# Side-chain edits to a minibinder against a response regulator receiver domain

The target was a response regulator receiver domain-containing protein from Consotaella salsifontis.

Target sequence: MTSGGRVGNLSESLRNPIPMSRFNGKKILVVEDEFMIAIDIEASLEELGANVACAGTLERALEAVESDRFDGVVLDLNLAGKEVYPVADILARQGIPFFFHTGHGVKSVLRNRYPDAVVCQKPCLSHELVDALASVMMKTADA

Starting minibinder, 63 residues: QPPRESYRQRLIRRLLRHLLRKARRRGDEEAAELIKEALGMPDVEFQEEALREVAEPFGWPPR

The predicted pose of the binder on its target:
Amino acid sequence: MTSGGRVGNLSESLRNPIPMSRFNGKKILVVEDEFMIAIDIEASLEELGANVACAGTLERALEAVESDRFDGVVLDLNLAGKEVYPVADILARQGIPFFFHTGHGVKSVLRNRYPDAVVCQKPCLSHELVDALASVMMKTADA
Amino acid sequence: QPPRESYRQRLIRRLLRHLLRKARRRGDEEAAELIKEALGMPDVEFQEEALREVAEPFGWPPR
């Protein structure tokens, strides 16, 4: 195994973001009404190669899932006082992986309704959010 | 409270840098100039307002 030889000196350093290829070319939807939180999520995912679309309202989120097919979705449970369940129901029906990013502690209700969804409770560190999203996306890819 | 304000200021600056990278990649010189000015502001409230202004072309009118 010549990992560092004549090929690896420069290209290994530049190509060492193998974890970042995890989302390279993936389309991710972020549904979040607090814009600083949403931009922070976008920044973390774009650093990992994702193409990120954002929706700050229930209506925009519904339009997004109707007009495009996403590889994964980050859902805030509450969008300006409205519940996100109509979006989550569509995603579940389509088999699109998603997880909840929420300040609520109602995990048992979410797990019963969406058994494959993961819940990440706010405040959630950026790497925790990325790991949760990758986890739900990998489970659907296992064959 | 002071640690929370310090954390918020750090977050705002990180987000401004993220938007600066996006502005440069798409050649939006006007946005890049505004973001650089915002990064130089010492007042976190002005930086947050600037962030809201420059984020709009990137699709960030949160409601």

The site lay along a target helix, where hydrophobic F35, M36, A38, I39 and A43 sat among acidic D40, E42 and E46, with D33 and C54 nearby. The binder faced it with helices 1 and 3 and a C-terminal loop. All structures were modelled, and effects on binding were judged by a computed score rather than measured. Each step edited the best binder so far, called the incumbent.

## L15→Q and E48→K

Binder L15, in helix 1, lay against target M36, I39 and D40, while E48, in helix 3, touched M36. The variant ranked worse and could not be placed reliably on the target. Added polarity at 15 or the reversed charge at 48 could have been responsible.

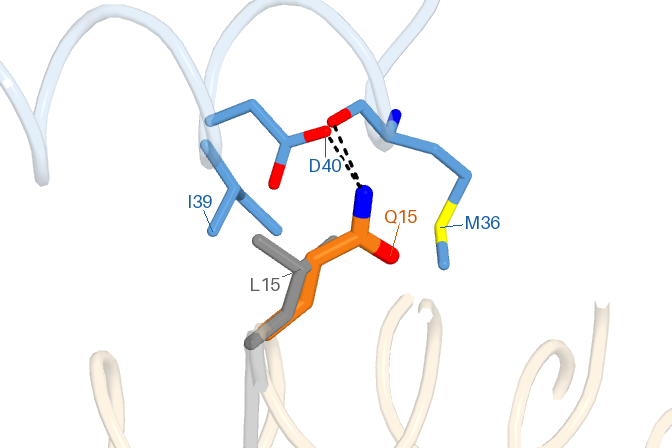
L15→Q beside target M36, I39 and D40, with the old side chain gray, the new one orange and target residues blue. The close-ups each come from a single predicted structure, whose polar contacts are dashed; the discussion ignores those that don't recur across predictions.

## R21→M and R52→N

R21 in helix 1 formed a salt bridge with target E47, and R52 in helix 3 rested on target F35. These edits were predicted to impair binding. No dependable pose emerged, although losing an ion pair or arginine's long reach over an aromatic ring was a plausible cost.

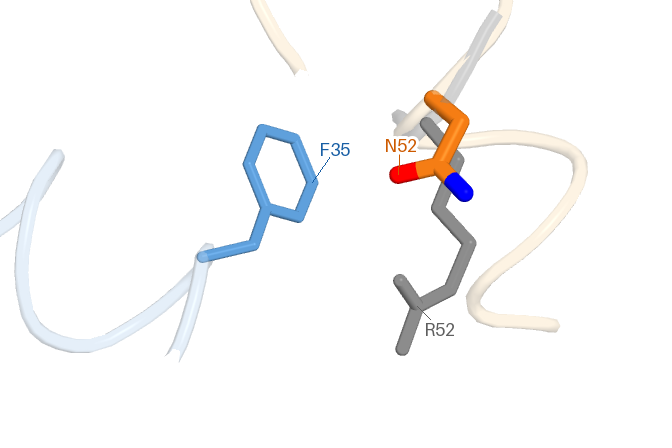
R52→N beside target F35.

## W60→Y and P62→I

In the binder's loop, W60 contacted target A38, I39 and C54, and P62 contacted target F35. The variant ranked better and became the incumbent. Y60 retained I39 and C54 and hydrogen-bonded to target E42, while I62 stayed on F35. Binder L19, A55 and P61 also gained contacts with target I39, F35 and D33, respectively. Tyrosine's hydroxyl may have suited the acidic edge, or replacing proline may have let the loop settle differently.

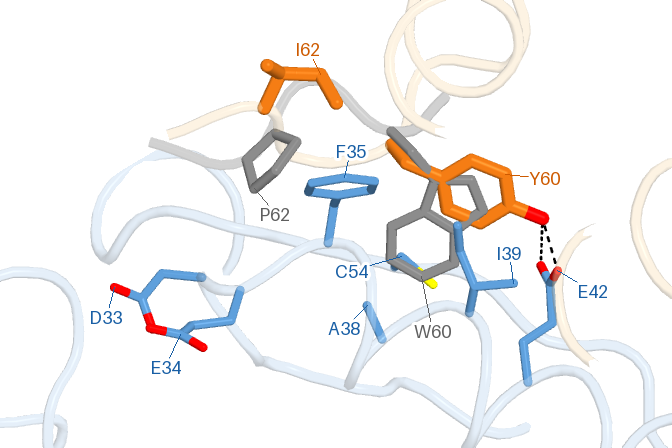
W60→Y and P62→I among target D33, F35, A38, I39, E42 and C54.

## H18→Y

H18, in helix 1, touched target E42 and A43 and hydrogen-bonded to the former. This single edit was predicted to improve binding and was carried forward. Y18 preserved those interactions, reached target I39 and E46, and added a hydrogen bond to E46. The larger ring probably covered more of the helix while offering a donor to its carboxylates.

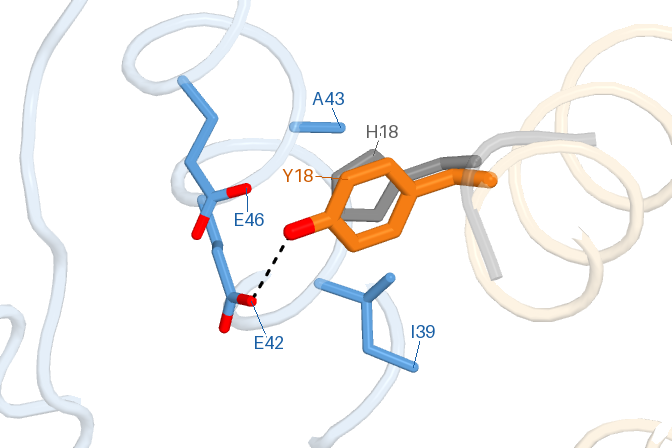
H18→Y beside target I39, E42, A43 and E46.

## L11→R and Y60→L

L11 in helix 1 only grazed target M36 and D40, whereas binder Y60 lay against target I39, E42 and C54. The variant ranked far worse, and its placement was uncertain. Leucine lacks the ring and hydroxyl that Y60 had used, a possible cause that this pair could not isolate.

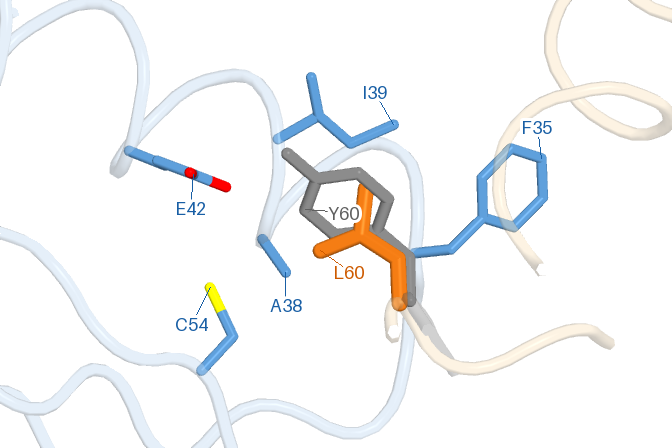
Y60→L beside target F35, A38, I39, E42 and C54.

## E48→N and L51→M

On helix 3, E48 contacted target M36, and L51 contacted target F35 and M36. The result was inferior by the score. N48 merely brushed those residues, although M51 extended to target I39 and binder L11 settled against M36. The shorter side chain at 48 or methionine's flexibility may have outweighed these additions.

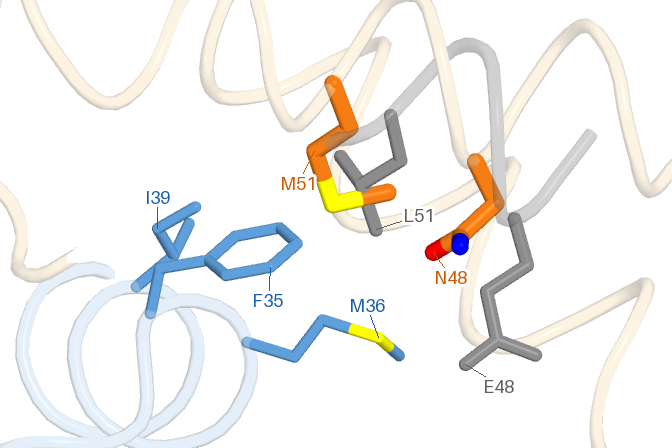
L51→M and E48→N beside target F35, M36 and I39.

## L15→M and L19→I

Binder L15 spanned target M36, I39 and D40, and L19, a helical turn further on, met I39. The edits were predicted to impair binding severely. M15 lost D40 and I19 kept I39, while binder R14 gained a hydrogen bond to target S44 and binder L51 reached I39. Altered side-chain shape may have mattered, but the contacts did not explain so large a decline.

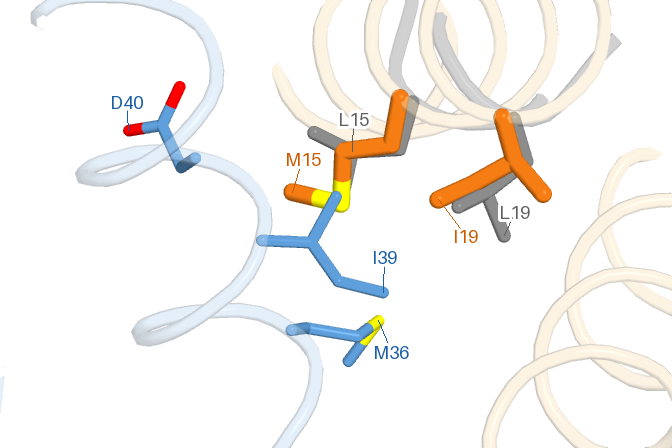
L15→M and L19→I beside target M36, I39 and D40.

## L15→M and Y18→F

Next to binder L15 and its contacts with target M36, I39 and D40, binder Y18 hydrogen-bonded to target E42 and E46. This combination ranked far worse. M15 again lost D40, and F18 kept the ring's packing without its hydrogen bonds. The missing hydroxyl may have contributed, but methionine at 15 was common to this decline and the previous one.

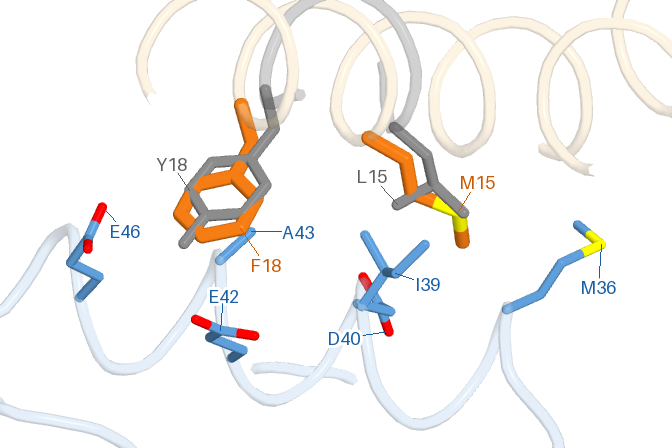
Y18→F and L15→M along target M36, I39, D40, E42, A43 and E46.

## L11→R and I62→S

Binder L11 had only marginal contact with target M36 and D40, and loop residue I62 rested on target F35. The variant was superior by the score and replaced the incumbent. R11 lay against M36, S62 made no lasting contact, and binder P61 reached target A38. A positive charge near D40 or a less bulky loop could have helped. Since arginine was accommodated here, Y60→L became the likelier cause of the decline when it accompanied L11→R.

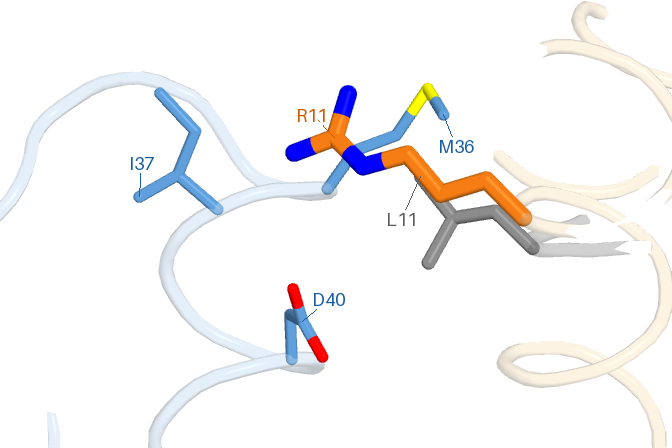
L11→R beside target M36, I37 and D40.

## L51→F and R52→E

Binder L51 and R52 both touched target F35, with L51 also meeting target M36. The pair ranked worse. F51 reached target I39, but E52 only skimmed F35 and M36. Binder L19 and F58 gained F35, while binder Y60 left target I39 and E42 and hydrogen-bonded to the backbone of target E32. Extra bulk may have rearranged the interface, and glutamate may have been ill suited to an acidic partner.

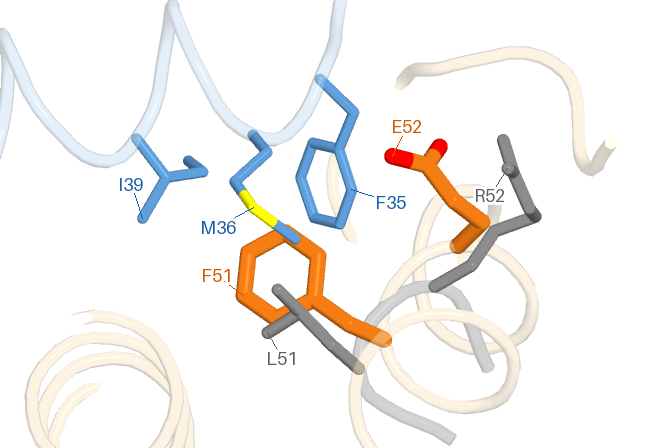
L51→F and R52→E beside target F35, M36 and I39.

## R52→M and Y60→L

Binder R52 covered target F35, and binder Y60 combined packing on target I39 and C54 with a hydrogen bond to E42. The variant was far inferior by the score and had no reliable binding geometry. A second large decline involving Y60→L suggested that leucine replaced the aromatic residue poorly, though R52→M could have contributed.

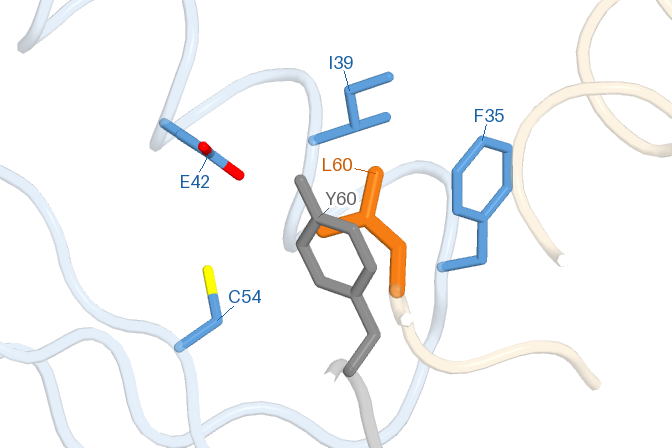
Y60→L beside target F35, I39, E42 and C54.

## R14→K and K22→Y

From helix 1, R14 and K22 formed salt bridges with target D40 and E42, respectively. Replacing them was predicted to impair binding greatly, and the pose became uncertain. Tyrosine removed a positive charge, and lysine offers less reach and fewer hydrogen-bond donors than arginine, so either ion pair might have suffered.

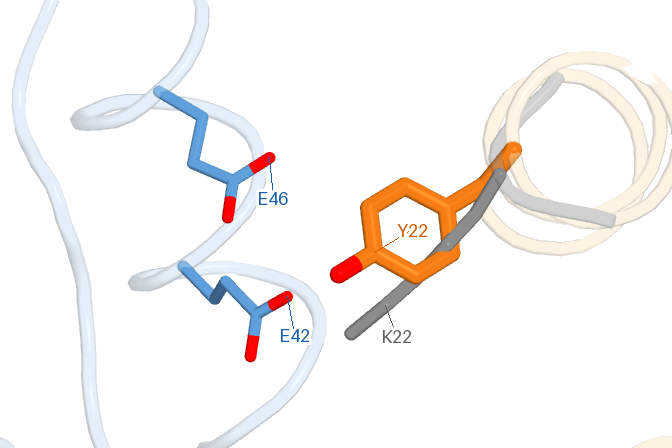
K22→Y near target E42 and E46, with the variant laid onto the earlier design's pose.

## R11→E and R63→K

Binder R11 touched target M36, and the terminal R63 formed a salt bridge with target D33. The variant ranked worse. E11 placed a negative charge close to target D40, and K63 only brushed target D33, E34 and F35. Both repulsion and the lost salt bridge were plausible causes.

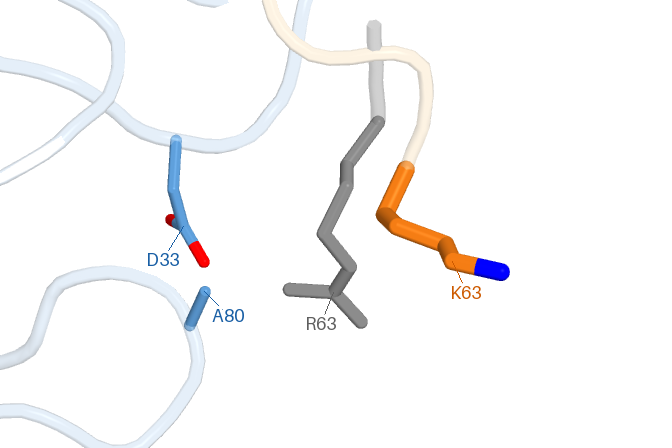
R63→K near target D33 and A80.

## R25→Y and R52→V

R25 in helix 1 paired with target E46, while binder R52 lay on target F35. This design ranked far worse. Y25 had no stable partner, although V52 retained F35. In the loop, P61 lost target A38 and R63 lost its salt bridge to target D33. Removing positive charge opposite an acidic surface probably contributed.

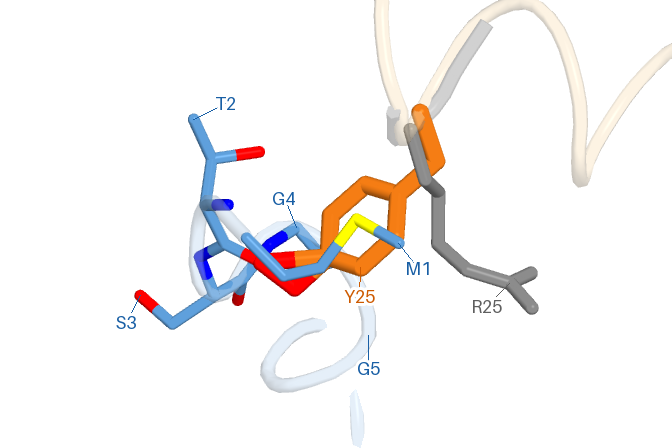
R25→Y near target M1, T2, S3, G4 and G5, with the old binder laid onto the new pose.

## L34→R and P57→K

Neither L34 in binder helix 2 nor P57 in helix 3 touched the target consistently. The edits were predicted to improve binding, and both were retained. The new side chains also made no steady contact, but binder R63 gained a backbone-to-backbone hydrogen bond with target D33. The benefit was presumably indirect, arising from added positive charge or from a changed backbone just before the loop.

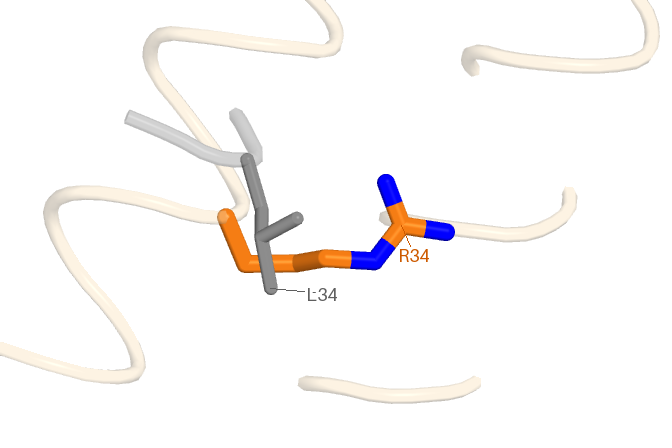
L34→R, with no target residue close enough to be drawn.

## L15→Q and F46→E

Binder L15 sat against target M36, I39 and D40, whereas F46 in helix 3 had no regular target contact. The variant ranked about the same, so the incumbent stayed. Q15 still contacted M36 and I39 and hydrogen-bonded to D40 and the M36 backbone, while binder R63 lost its salt bridge to target D33. The new bonds may have offset the cost of burying an amide. This cast suspicion on E48→K in the first step, although the backgrounds differed.

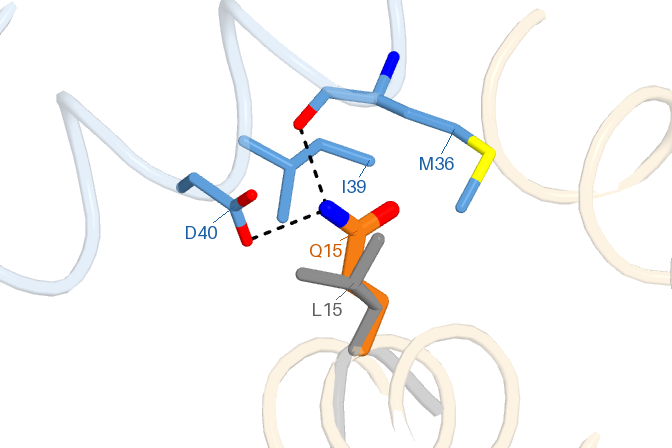
L15→Q beside target M36, I39 and D40.

## L19→I and L51→A

Binder L19 met target I39, and binder L51 bridged target F35 and M36. The design was inferior by the score. I19 kept I39, but A51 reached only F35. Binder L15 also lost target D40, although binder K22 gained a salt bridge with target E46. Alanine probably left the hydrophobic patch underfilled, but a cost from isoleucine could not be excluded.

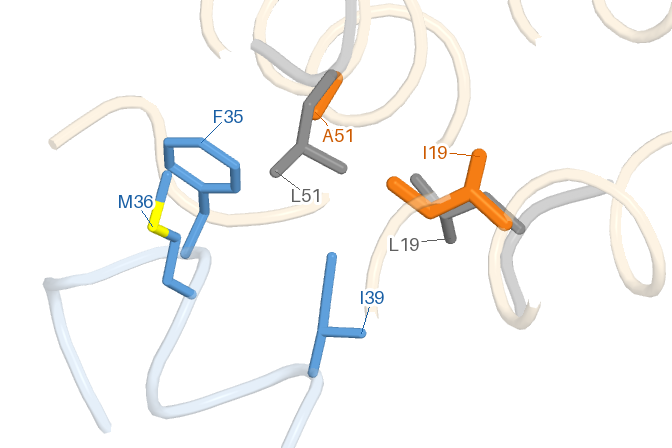
L51→A and L19→I beside target F35, M36 and I39.

## Y18→H and R63→Y

Binder Y18 hydrogen-bonded to target E42 and E46, and binder R63 held target D33 through both backbone and side chain. The edits were predicted to impair binding sharply. H18 retained the packing and the E42 bond but lost E46, and Y63 scarcely reached D33. The earlier isolated H18→Y edit suggested that the reversal was costly, and releasing D33 probably added to it.

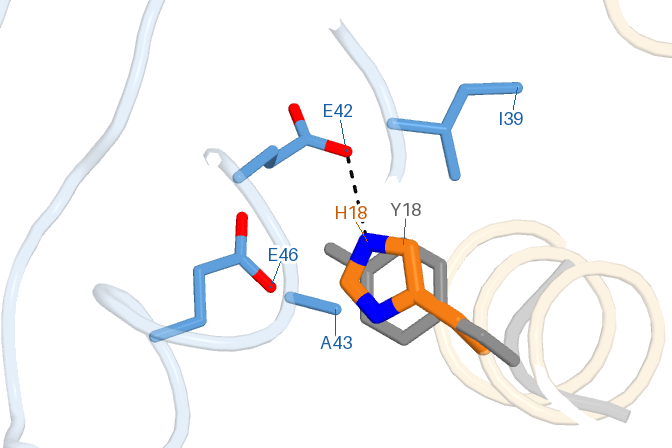
Y18→H beside target I39, E42, A43 and E46.

## L15→Y and Y60→F

Binder L15 occupied the surface formed by target M36, I39 and D40, while binder Y60 touched target I39 and C54 and hydrogen-bonded to E42. The variant ranked far worse. Y15 added a hydrogen bond to D40, and F60 kept its packing and reached target A38 but lost the E42 bond. Binder L19 lost I39, and binder R63 lost its backbone bond to target D33. Crowding at 15, the missing hydroxyl at 60, or both could have been responsible.

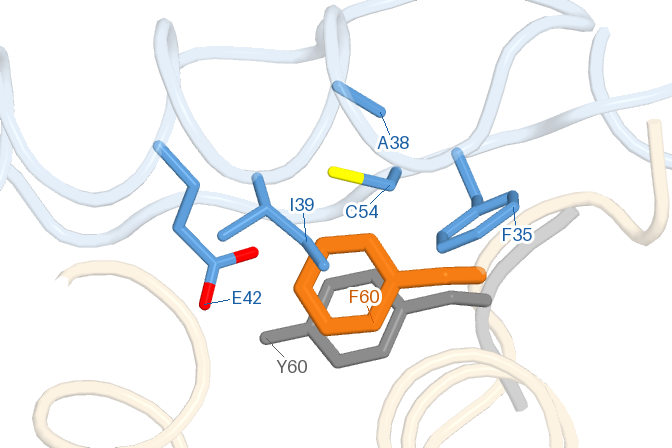
Y60→F beside target F35, A38, I39, E42 and C54.

## The final design and the target's preferences

The best design carried L11→R, H18→Y, L34→R, P57→K, W60→Y and P62→S, the last by way of isoleucine. It ranked far better than the start, and its interface was predicted with confidence.

Final sequence: QPPRESYRQRRIRRLLRYLLRKARRRGDEEAAERIKEALGMPDVEFQEEALREVAEKFGYPSR

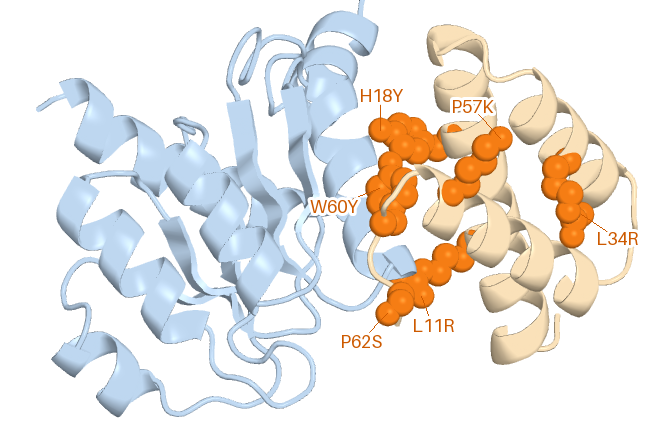
The final complex, with the target pale blue, the binder pale orange and side chains that differ from the start as orange spheres.

The predictions favored a close, largely nonpolar cover over target F35, M36 and I39. Binder I12, L15, L19, L51 and A55 supplied it, together with P61 and the long side chains of E48 and R52. Leucine was never bettered at 15, 19 or 51, although glutamine at 15 appeared tolerable in one pairing. At binder positions 18 and 60, the predictions favored tyrosine, which could both pack against the target helix and hydrogen-bond to its glutamates. Only the gain at 18 was isolated by a single edit.

Around this centre, the predictions favored positive charge. In the final model, binder R11 and R14 paired with target D40, K22 with target E42, R25 with target E46, and R63 with target D33. Position 62 needed no lasting contact. The paired edits argued against replacing these basic residues or R52, placing an acid near target D40, putting leucine at 60, or using methionine or tyrosine at 15. New contacts were not enough in themselves, since several variants gained them and still ranked worse.